# Substitutions in a minibinder against a Sphingomonadales nucleotidyltransferase family protein

The target was a nucleotidyltransferase family protein from Sphingomonadales, or possibly one domain of it.

Target sequence: MDANAALAETLRLLGPRLDAARCSWTVIASAAVALHTGHAAGVGDLDVLLDEAGAAAAFAALGLPLTTGAGTDRFRSRLFGTWHGGPLAVELFAGFELCSSGHWQEVRVEERLEVEFQGVRAYVPSQAELAAMLLRFGREKDRARAAMLSASGRFPSRSGSV

Starting minibinder: QLTPREYVELVREIFPGFSFREAIKAVMYEFRMAGYSDDEKREGLRVLEEEFGVDESVEDLFRRYN

Predicted starting complex, target first:
């Protein structure tokens, strides 16, 4: 199964279950970039952010135990689970927080877009919010993925004002 | 934590294809999430205007995108 088909099939199986639970959900990180660009090459799993209000029902609908995300010194969540119902593993987070400059801050999506990927509906942050979110994560792979959102695709292509 | 200028320059370097408005959205989103002050937000908008060669009221942009 090619990468685009694997992402689409995973979303086709996941989305109706989350919708039936009445849980707002947003794909983030590398899969969200793929949903914006149309190309899922290199996407190994999905990261899905759940609204906290519906997250317990969503976990129940997916057959997942209500488990706190153990976290690191940089990331934590009130709920975390991994769902294996499709071709790609799906990591689900509710109450997801990032430690930045010594303060824990919620990872929120303020502008949520509906997109279609190979005929399957999904939700992602706007291009600008996704870009900023990936820079906040501060990892090399996240920065490389964020760059695919640029129309030029070059690194670094311009910084004459530096 | 990056200064407003440093963050704007990072956005411009990584996302050279963003329009003025898209860059504003990205910068202001980060500044809201990371707790930057209103003065820092205004400074980020001023740097974006420099980078794009735009002459709009910083206060109007701040009200619209904050």
């Amino acid at each position: 199964m090619d990468a685009n088909a694997a992402l689409a099939e995973t979303l086709r199986l996941l989305g109706p279950r989350l919708d039936a639970a009445r849980c707002s959900w947003t794909v983030i990180a590398s899969a969200a970039v793929a949903l914006h660009t149309g190309h899922a090459a290199g996407v190994g799993d999905l990261d899905v952010l759940l609204d906290e209000a519906g997250a317990a029902a969503a976990f129940a609908a997916l057959g997942l135990p209500l488990t706190t995300g153990a976290g690191t010194d940089r990331f934590r969540s009130r709920l975390f689970g991994t769902w294996h119902g499709g071709p790609l593993a799906v990591e689900l987070f509710a109450g997801f927080e990032l430690c930045s400059s010594g303060h824990w801050q919620e990872v929120r999506v303020e502008e949520r877009l509906e997109v279609e990927f190979q005929g399957v509906r999904a939700y992602v942050p706007s291009q600008a919010e996704l870009a900023a979110m990936l820079l906040r994560f501060g990892r090399e792979k996240d920065r490389a993925r964020a760059a695919m959102l640029s129309a030029s695709g070059r690194f670094p292509s311009r910084s004459g004002s530096v | 934590q990056l200064t407003p200028r440093e963050y704007v320059e990072l956005v411009r370097e990584i996302f050279p294809g963003f329009s003025f408005r898209e860059a504003i959205k990205a910068v202001m989103y980060e500044f809201r999430m990371a707790g930057y002050s209103d003065d820092e937000k205004r400074e980020g908008l001023r740097v974006l205007e420099e980078e794009f060669g735009v002459d709009e009221s910083v206060e109007d942009l701040f009200r619209r995108y904050n």

All structures and all gains, losses and ties described here were computed, not measured.

## 1. p.Glu30Asp

The substitution p.Glu30Asp shortened an acidic side chain in the binder's second helix, where Glu30 formed a salt bridge with target Arg136. The variant underperformed the starting design in silico by a wide margin, and it could not be placed reliably on the target. Aspartate keeps the charge but is one methylene shorter, so the bridge probably depended on the reach of glutamate.

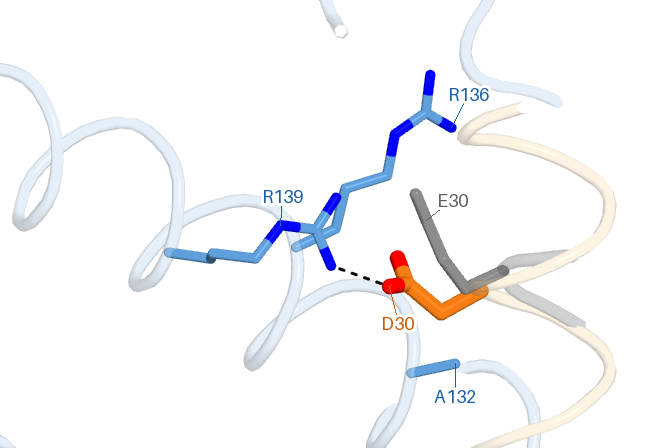
Close-up of p.Glu30Asp with target Ala132, Arg136 and Arg139, showing the old side chain in gray, the new one in orange and target residues in blue. Only one of the repeated predictions is pictured each time, with dashes for its possible hydrogen bonds; the text counts only contacts that most of the models share.

## 2. p.Gln1Arg

At the binder's N-terminus, p.Gln1Arg replaced a glutamine that only grazed target Ser101. This was predicted to impair binding. Arg1 made a backbone hydrogen bond with Ser101 and binder Phe15 gained contact with target Ser150, but binder Met33 lost its packing against target Arg136. The peripheral gains may not have made up for that more central loss.

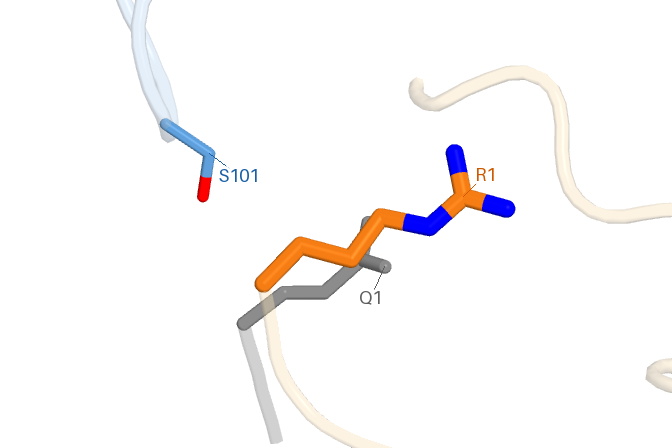
The site of p.Gln1Arg, with target Ser101.

## 3. p.Met33Arg

Binder Met33, in the second helix, lay against target Arg108, Glu110 and Arg136 and had a backbone hydrogen bond with target Gln105. With p.Met33Arg, the design heavily underperformed in silico, and no dependable binding mode emerged. Neutral methionine can rest against the aliphatic parts of charged side chains, whereas arginine was likely repelled by the target's own arginines.

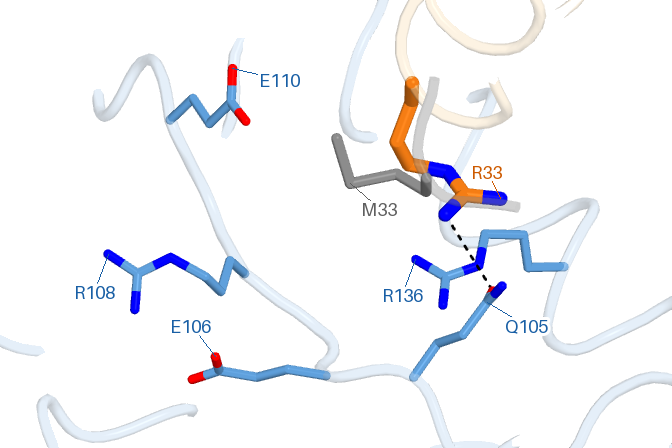
p.Met33Arg among target Gln105, Arg108, Glu110 and Arg136.

## 4. p.Glu22Ser

In the same helix, p.Glu22Ser put a small polar residue in place of a glutamate that brushed target Gln127 and Ala128. Predicted binding was essentially unchanged, and the substitution was not kept. Ser22 made only marginal contact with Ala128, suggesting that neither polar side chain contributed much.

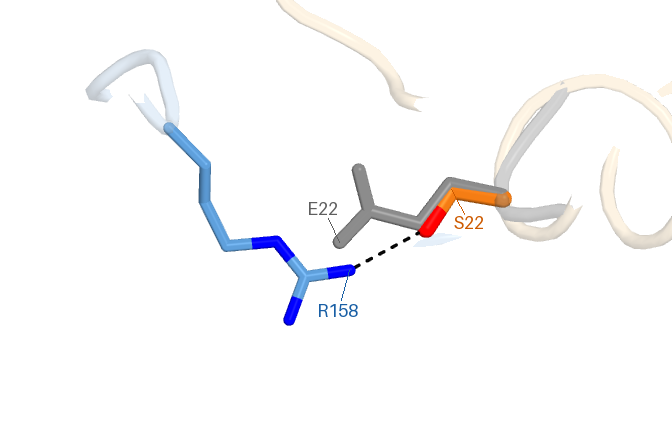
p.Glu22Ser with target Arg158, the old binder superimposed on the new pose.

## 5. p.Glu51Leu

Glu51, in the binder's third helix, had no lasting contact with the target. The p.Glu51Leu variant performed on a par with the starting design in silico and was set aside. Leucine did not engage the target either, so exchanging a charge for a hydrophobic group here seemed to matter little.

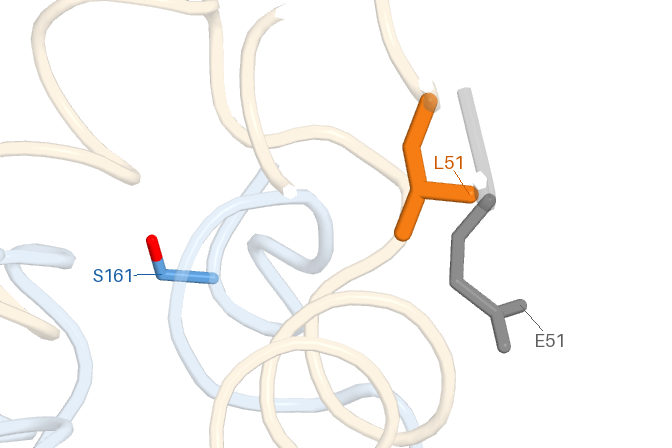
The site of p.Glu51Leu, with target Ser161.

## 6. p.Arg32Met

The substitution p.Arg32Met removed the charge from a residue of the binder's second helix that formed a salt bridge with target Glu110. It was predicted to impair binding severely, leaving the binder's position uncertain. Methionine is long and flexible like arginine but cannot pair with a carboxylate, which pointed to the charge as the important feature.

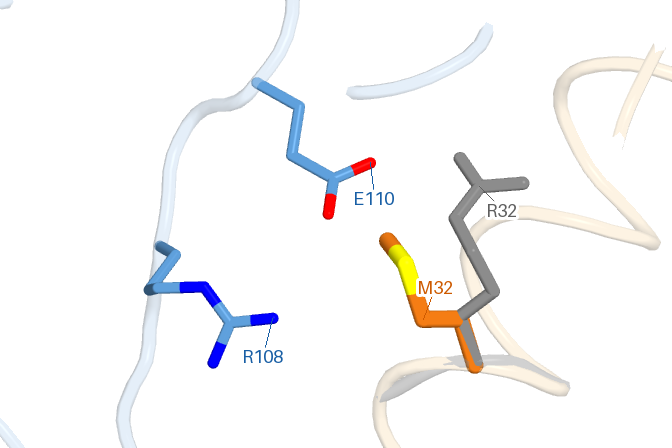
p.Arg32Met with target Arg108 and Glu110, the variant superimposed on the earlier design's pose.

## 7. p.Phe18Tyr

From the loop between the binder's first two helices, Phe18 packed against Gln127, Ala128 and Ala131 on a target helix. Adding a hydroxyl through p.Phe18Tyr gave a variant that underperformed markedly in silico and had no trustworthy docked structure. The ring probably sat too snugly on this largely nonpolar patch to accommodate an extra group that needs a hydrogen-bonding partner.

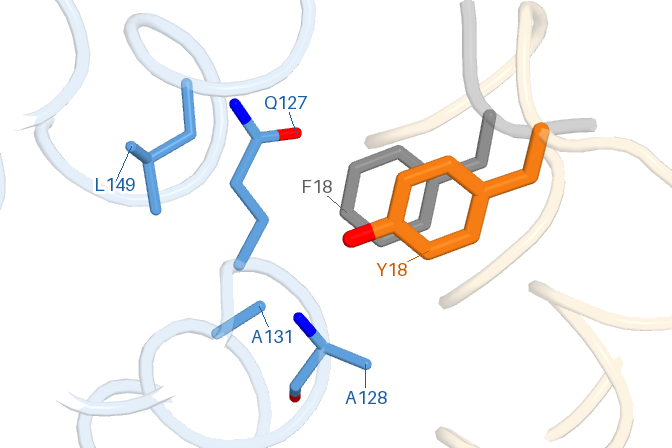
p.Phe18Tyr beside target Gln127, Ala128, Ala131 and Leu149.

## 8. p.Tyr29Gln

Tyr29, in the binder's second helix, hydrogen-bonded to the backbone of target Arg108 and packed against target Glu110, Glu129 and Ala132. Its replacement in p.Tyr29Gln was predicted to impair binding greatly, and the complex could not be modelled with confidence. Glutamine can form hydrogen bonds, but it likely lacked the reach and broad ring needed to span the target's loop and helix.

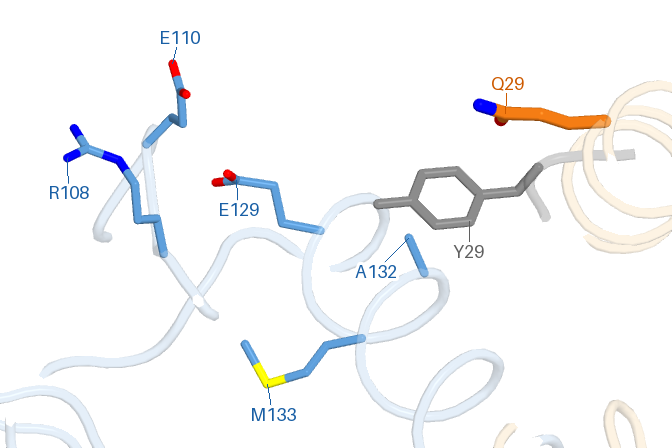
p.Tyr29Gln surrounded by target Arg108, Glu110, Glu129, Ala132 and Met133.

## 9. p.Glu49Leu

The substitution p.Glu49Leu fell in the binder's third helix, at a glutamate with no persistent target contact. The variant outperformed the starting design in silico and became the best design so far. Leu49 also stayed clear of the target, so contacts did not explain the gain. An effect on the binder's own fold or net charge was possible.

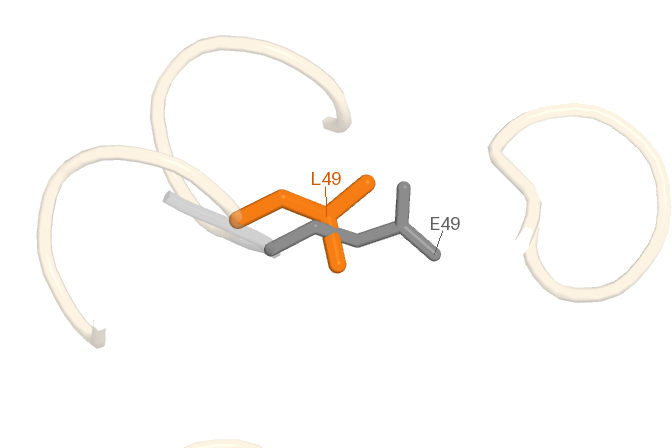
The site of p.Glu49Leu, with no target residue near enough to be drawn.

## 10. p.Tyr7Leu

Tyr7, in the binder's first helix, rested against target Leu135. Against the best design so far, now carrying Leu49, p.Tyr7Leu underperformed badly in silico and yielded no reliable placement. Although leucine is hydrophobic, it may have been too small to replace the ring, either against Leu135 or within the binder's own packing.

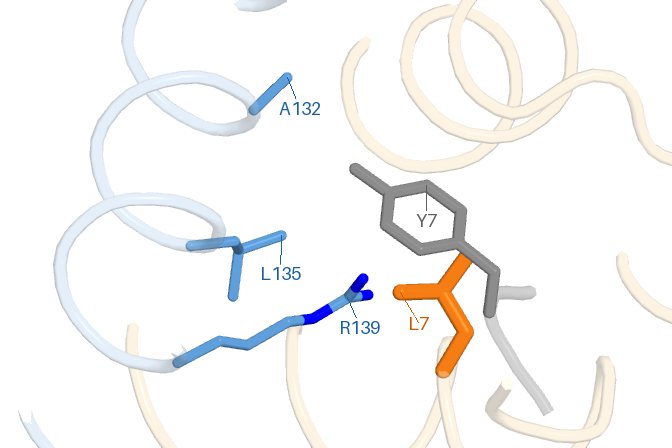
p.Tyr7Leu near target Ala132, Leu135 and Arg139.

## 11. p.Ala23Ser

With p.Ala23Ser, a hydroxyl was added to a residue of the binder's second helix that did not consistently touch the target. The predicted effect on binding was neutral, and alanine was retained. Ser23 found no target partner, consistent with a small change outside the contact surface.

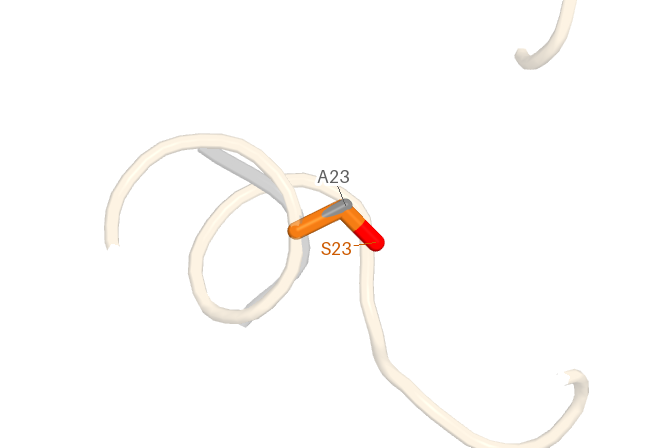
The site of p.Ala23Ser, with no target residue within drawing range.

## 12. p.Glu13Tyr

Glu13, in the binder's first helix, made no stable contact with the target. Introducing an aromatic ring through p.Glu13Tyr was predicted to impair binding substantially. The binder shifted on the target, yet Tyr13 gained no regular contact. The added bulk or lost charge may have disturbed the approach, but the contacts did not reveal a cause.

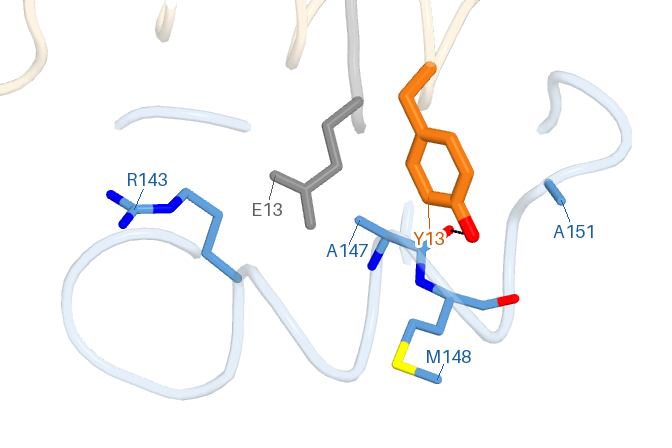
p.Glu13Tyr with target Arg143, Ala147, Met148 and Ala151.

## 13. p.Glu22Leu

The substitution p.Glu22Leu placed a hydrophobic side chain where the binder's glutamate skimmed target Gln127 and Ala128. This variant outperformed the best design so far in silico, and Leu22 was carried forward with Leu49. Leucine packed against both target residues, while binder Lys25 lost its contact with Ala128. Since serine had made no difference, the gain probably came from added nonpolar surface rather than removal of the charge alone.

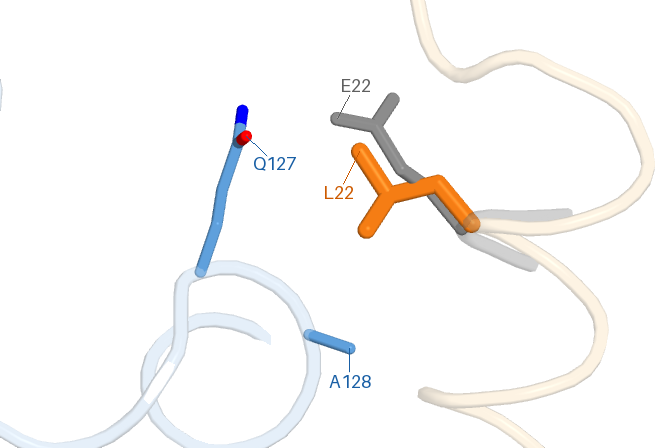
p.Glu22Leu beside target Gln127 and Ala128.

## 14. p.Ala34Val

In the best design so far, Ala34 of the binder's second helix had a backbone hydrogen bond with Gln105 on a target strand. The p.Ala34Val variant came out roughly level in silico and was not adopted. Val34 only grazed Gln105, so the hydrogen bond appeared dispensable and the larger side chain seemed to add little.

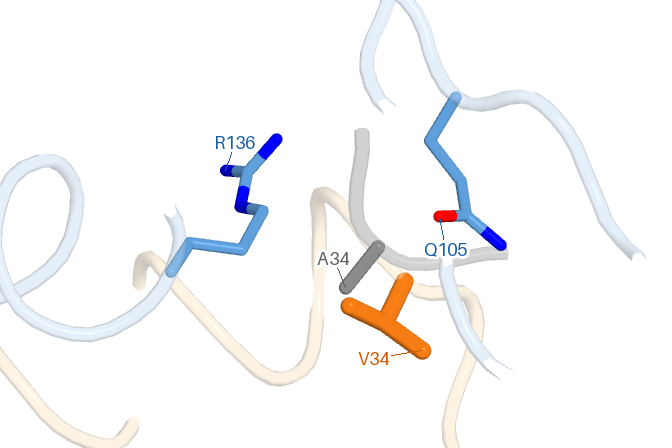
p.Ala34Val with target Gln105 and Arg136.

## 15. p.Phe15Arg

Phe15, in the loop after the binder's first helix, covered target Ala131 and Leu135. Exchanging it for a charged residue in p.Phe15Arg was predicted to impair binding sharply, and no convincing binding mode was found. A long cationic side chain was probably ill suited to this hydrophobic surface, where it would lose water without gaining a countercharge.

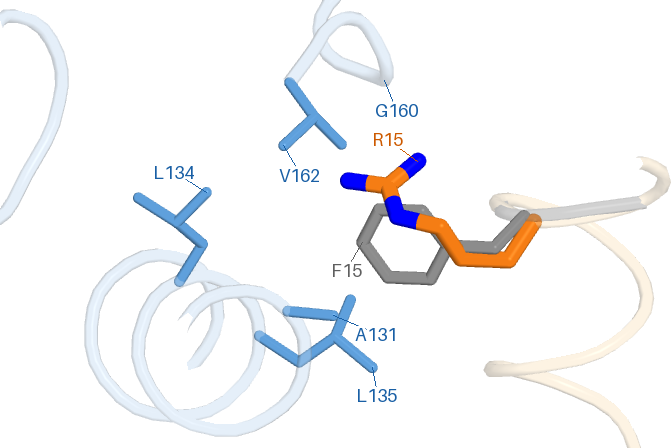
p.Phe15Arg near target Ala131, Leu134 and Leu135, the variant superimposed on the earlier design's pose.

## 16. p.Ala26Glu

The substitution p.Ala26Glu enlarged and charged a residue of the binder's second helix that sat against target Ala128. The variant strongly underperformed the best design so far in silico, with its orientation left unresolved. Facing alanines let helices approach closely, so glutamate likely had no room and may also have been repelled by target Glu129.

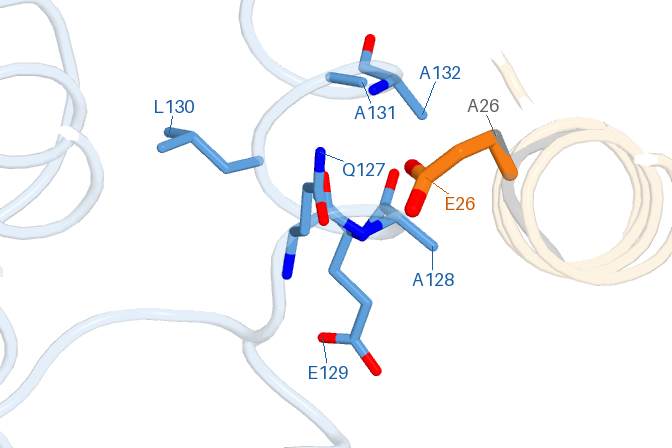
p.Ala26Glu near target Gln127, Ala128, Glu129 and Ala132, the variant superimposed on the earlier design's pose.

## 17. p.Met33Arg with Leu22 and Leu49

Here p.Met33Arg was made in the best design so far, where binder Met33 packed against target Arg108 and Glu110. A large impairment of binding was again predicted.

The binder adopted a shifted pose, in which Arg33 hydrogen-bonded to target Gln105 and lay against target Arg136, close to the positive charges of both Arg136 and Arg139. Binder Tyr29 traded its bond to the Arg108 backbone and its packing on Glu110 for a hydrogen bond to target Glu129. Binder Phe18 left target Gln127, and binder Phe15 picked up target Leu134. Charge repulsion was a plausible cause in both backgrounds.

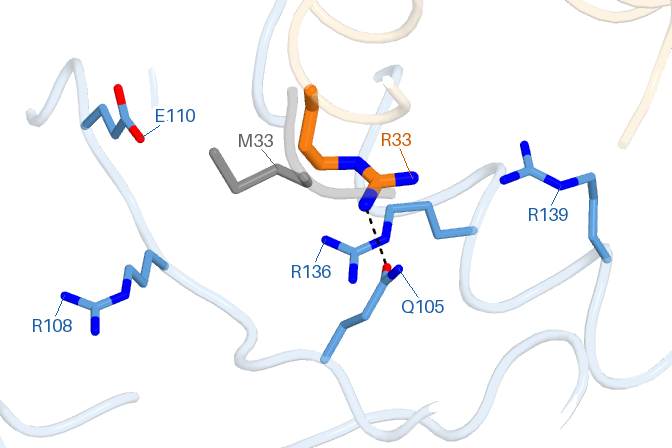
p.Met33Arg among target Gln105, Arg108, Glu110, Arg136 and Arg139.

## 18. p.Tyr7Phe

The substitution p.Tyr7Phe removed only the hydroxyl from the binder tyrosine lying against target Leu135. The variant underperformed the best design so far in silico, though the drop was smaller than leucine had caused. Phe7 still packed on Leu135. The two variants together suggested that both ring and hydroxyl mattered, although target contacts did not explain the hydroxyl's role.

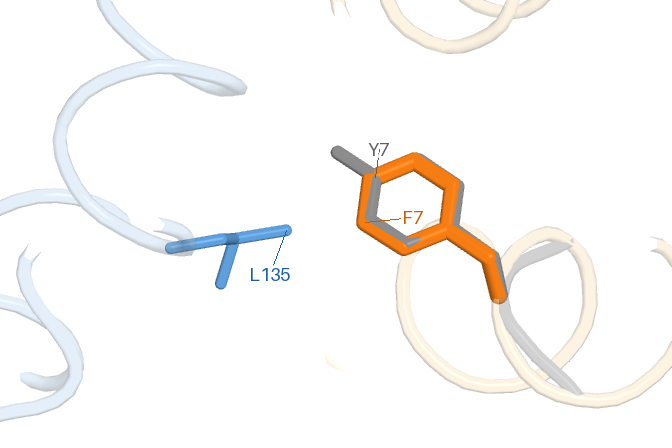
p.Tyr7Phe with target Leu135, the old binder superimposed on the new pose.

## 19. p.Phe15Val

With p.Phe15Val, a small branched side chain replaced the binder's loop ring that covered target Ala131 and Leu135. This was predicted to improve binding greatly, and the substitution was kept.

Val15 packed against target Ser150 instead. Binder Ile14 gained target Ala146 and Ala147, and binder Phe18 gained target Ala128. Meanwhile, binder Tyr7 lost contact with Leu135, and binder Leu22 with Gln127 and Ala128. A compact nonpolar residue probably let the loop settle against the target around Ala146 to Ser150, which neither bulky phenylalanine nor long, charged arginine seemed to allow.

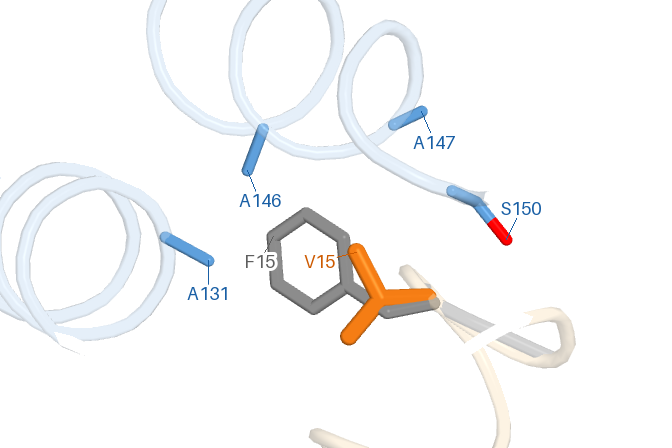
p.Phe15Val with target Ala131, Ala146, Ala147 and Ser150, the old binder superimposed on the new pose.

## The best design and what the target wanted

The best design overall combined p.Glu49Leu, p.Glu22Leu and p.Phe15Val. It far outperformed the starting design in silico, and its interface was predicted with confidence.

Final minibinder: QLTPREYVELVREIVPGFSFRLAIKAVMYEFRMAGYSDDEKREGLRVLLEEFGVDESVEDLFRRYN

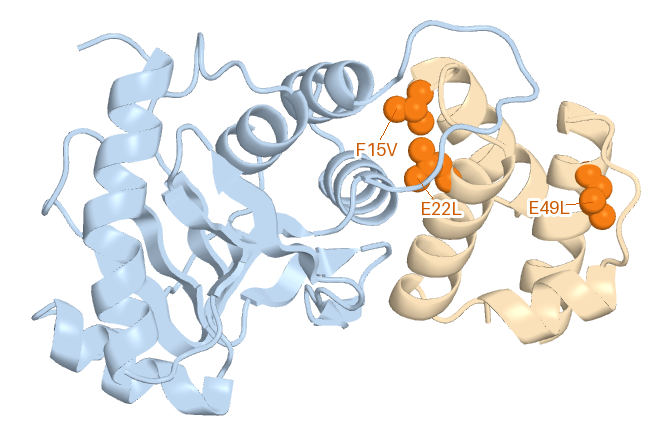
The final complex, with the target in pale blue, the binder in pale orange and side chains that differ from the start as orange spheres.

The predictions favored nonpolar side chains of well-matched size over the target's alanine- and leucine-rich helical surface. Binder Leu10 and Ile14 covered target Leu135, with Ile14 extending to Ala146 and Ala147. Compact Val15 met target Ser150, with which binder Gly17 formed a backbone hydrogen bond. Position 18 favored phenylalanine, spread over target Gln127, Ala128, Ala131, Leu149 and Ser150, and position 26 favored a small residue against Ala128.

Along the binder's second helix, the predictions favored complementary charges with enough reach: Glu30 for target Arg136 and Arg32 for target Glu110. Binder Lys25, never varied, paired with target Glu111. Position 29 called for tyrosine, bonded to the target's Arg108 backbone and packed against Glu110, Glu129 and Ala132. Position 33 suited neutral methionine among target Arg108, Glu110 and Arg136. Binder Tyr7, Leu22 and Leu49 were also preferred, although none made a sustained target contact in the final model.

The predictions argued against arginine at binder positions 1, 15 and 33, tyrosine at 13 and 18, and glutamate at 26. They also disfavored shortening Glu30, neutralizing Arg32, and removing the ring of Tyr7 or Tyr29. Even a single hydroxyl or methylene could be costly, whereas the substitutions tried at binder positions 23, 34 and 51 made little predicted difference.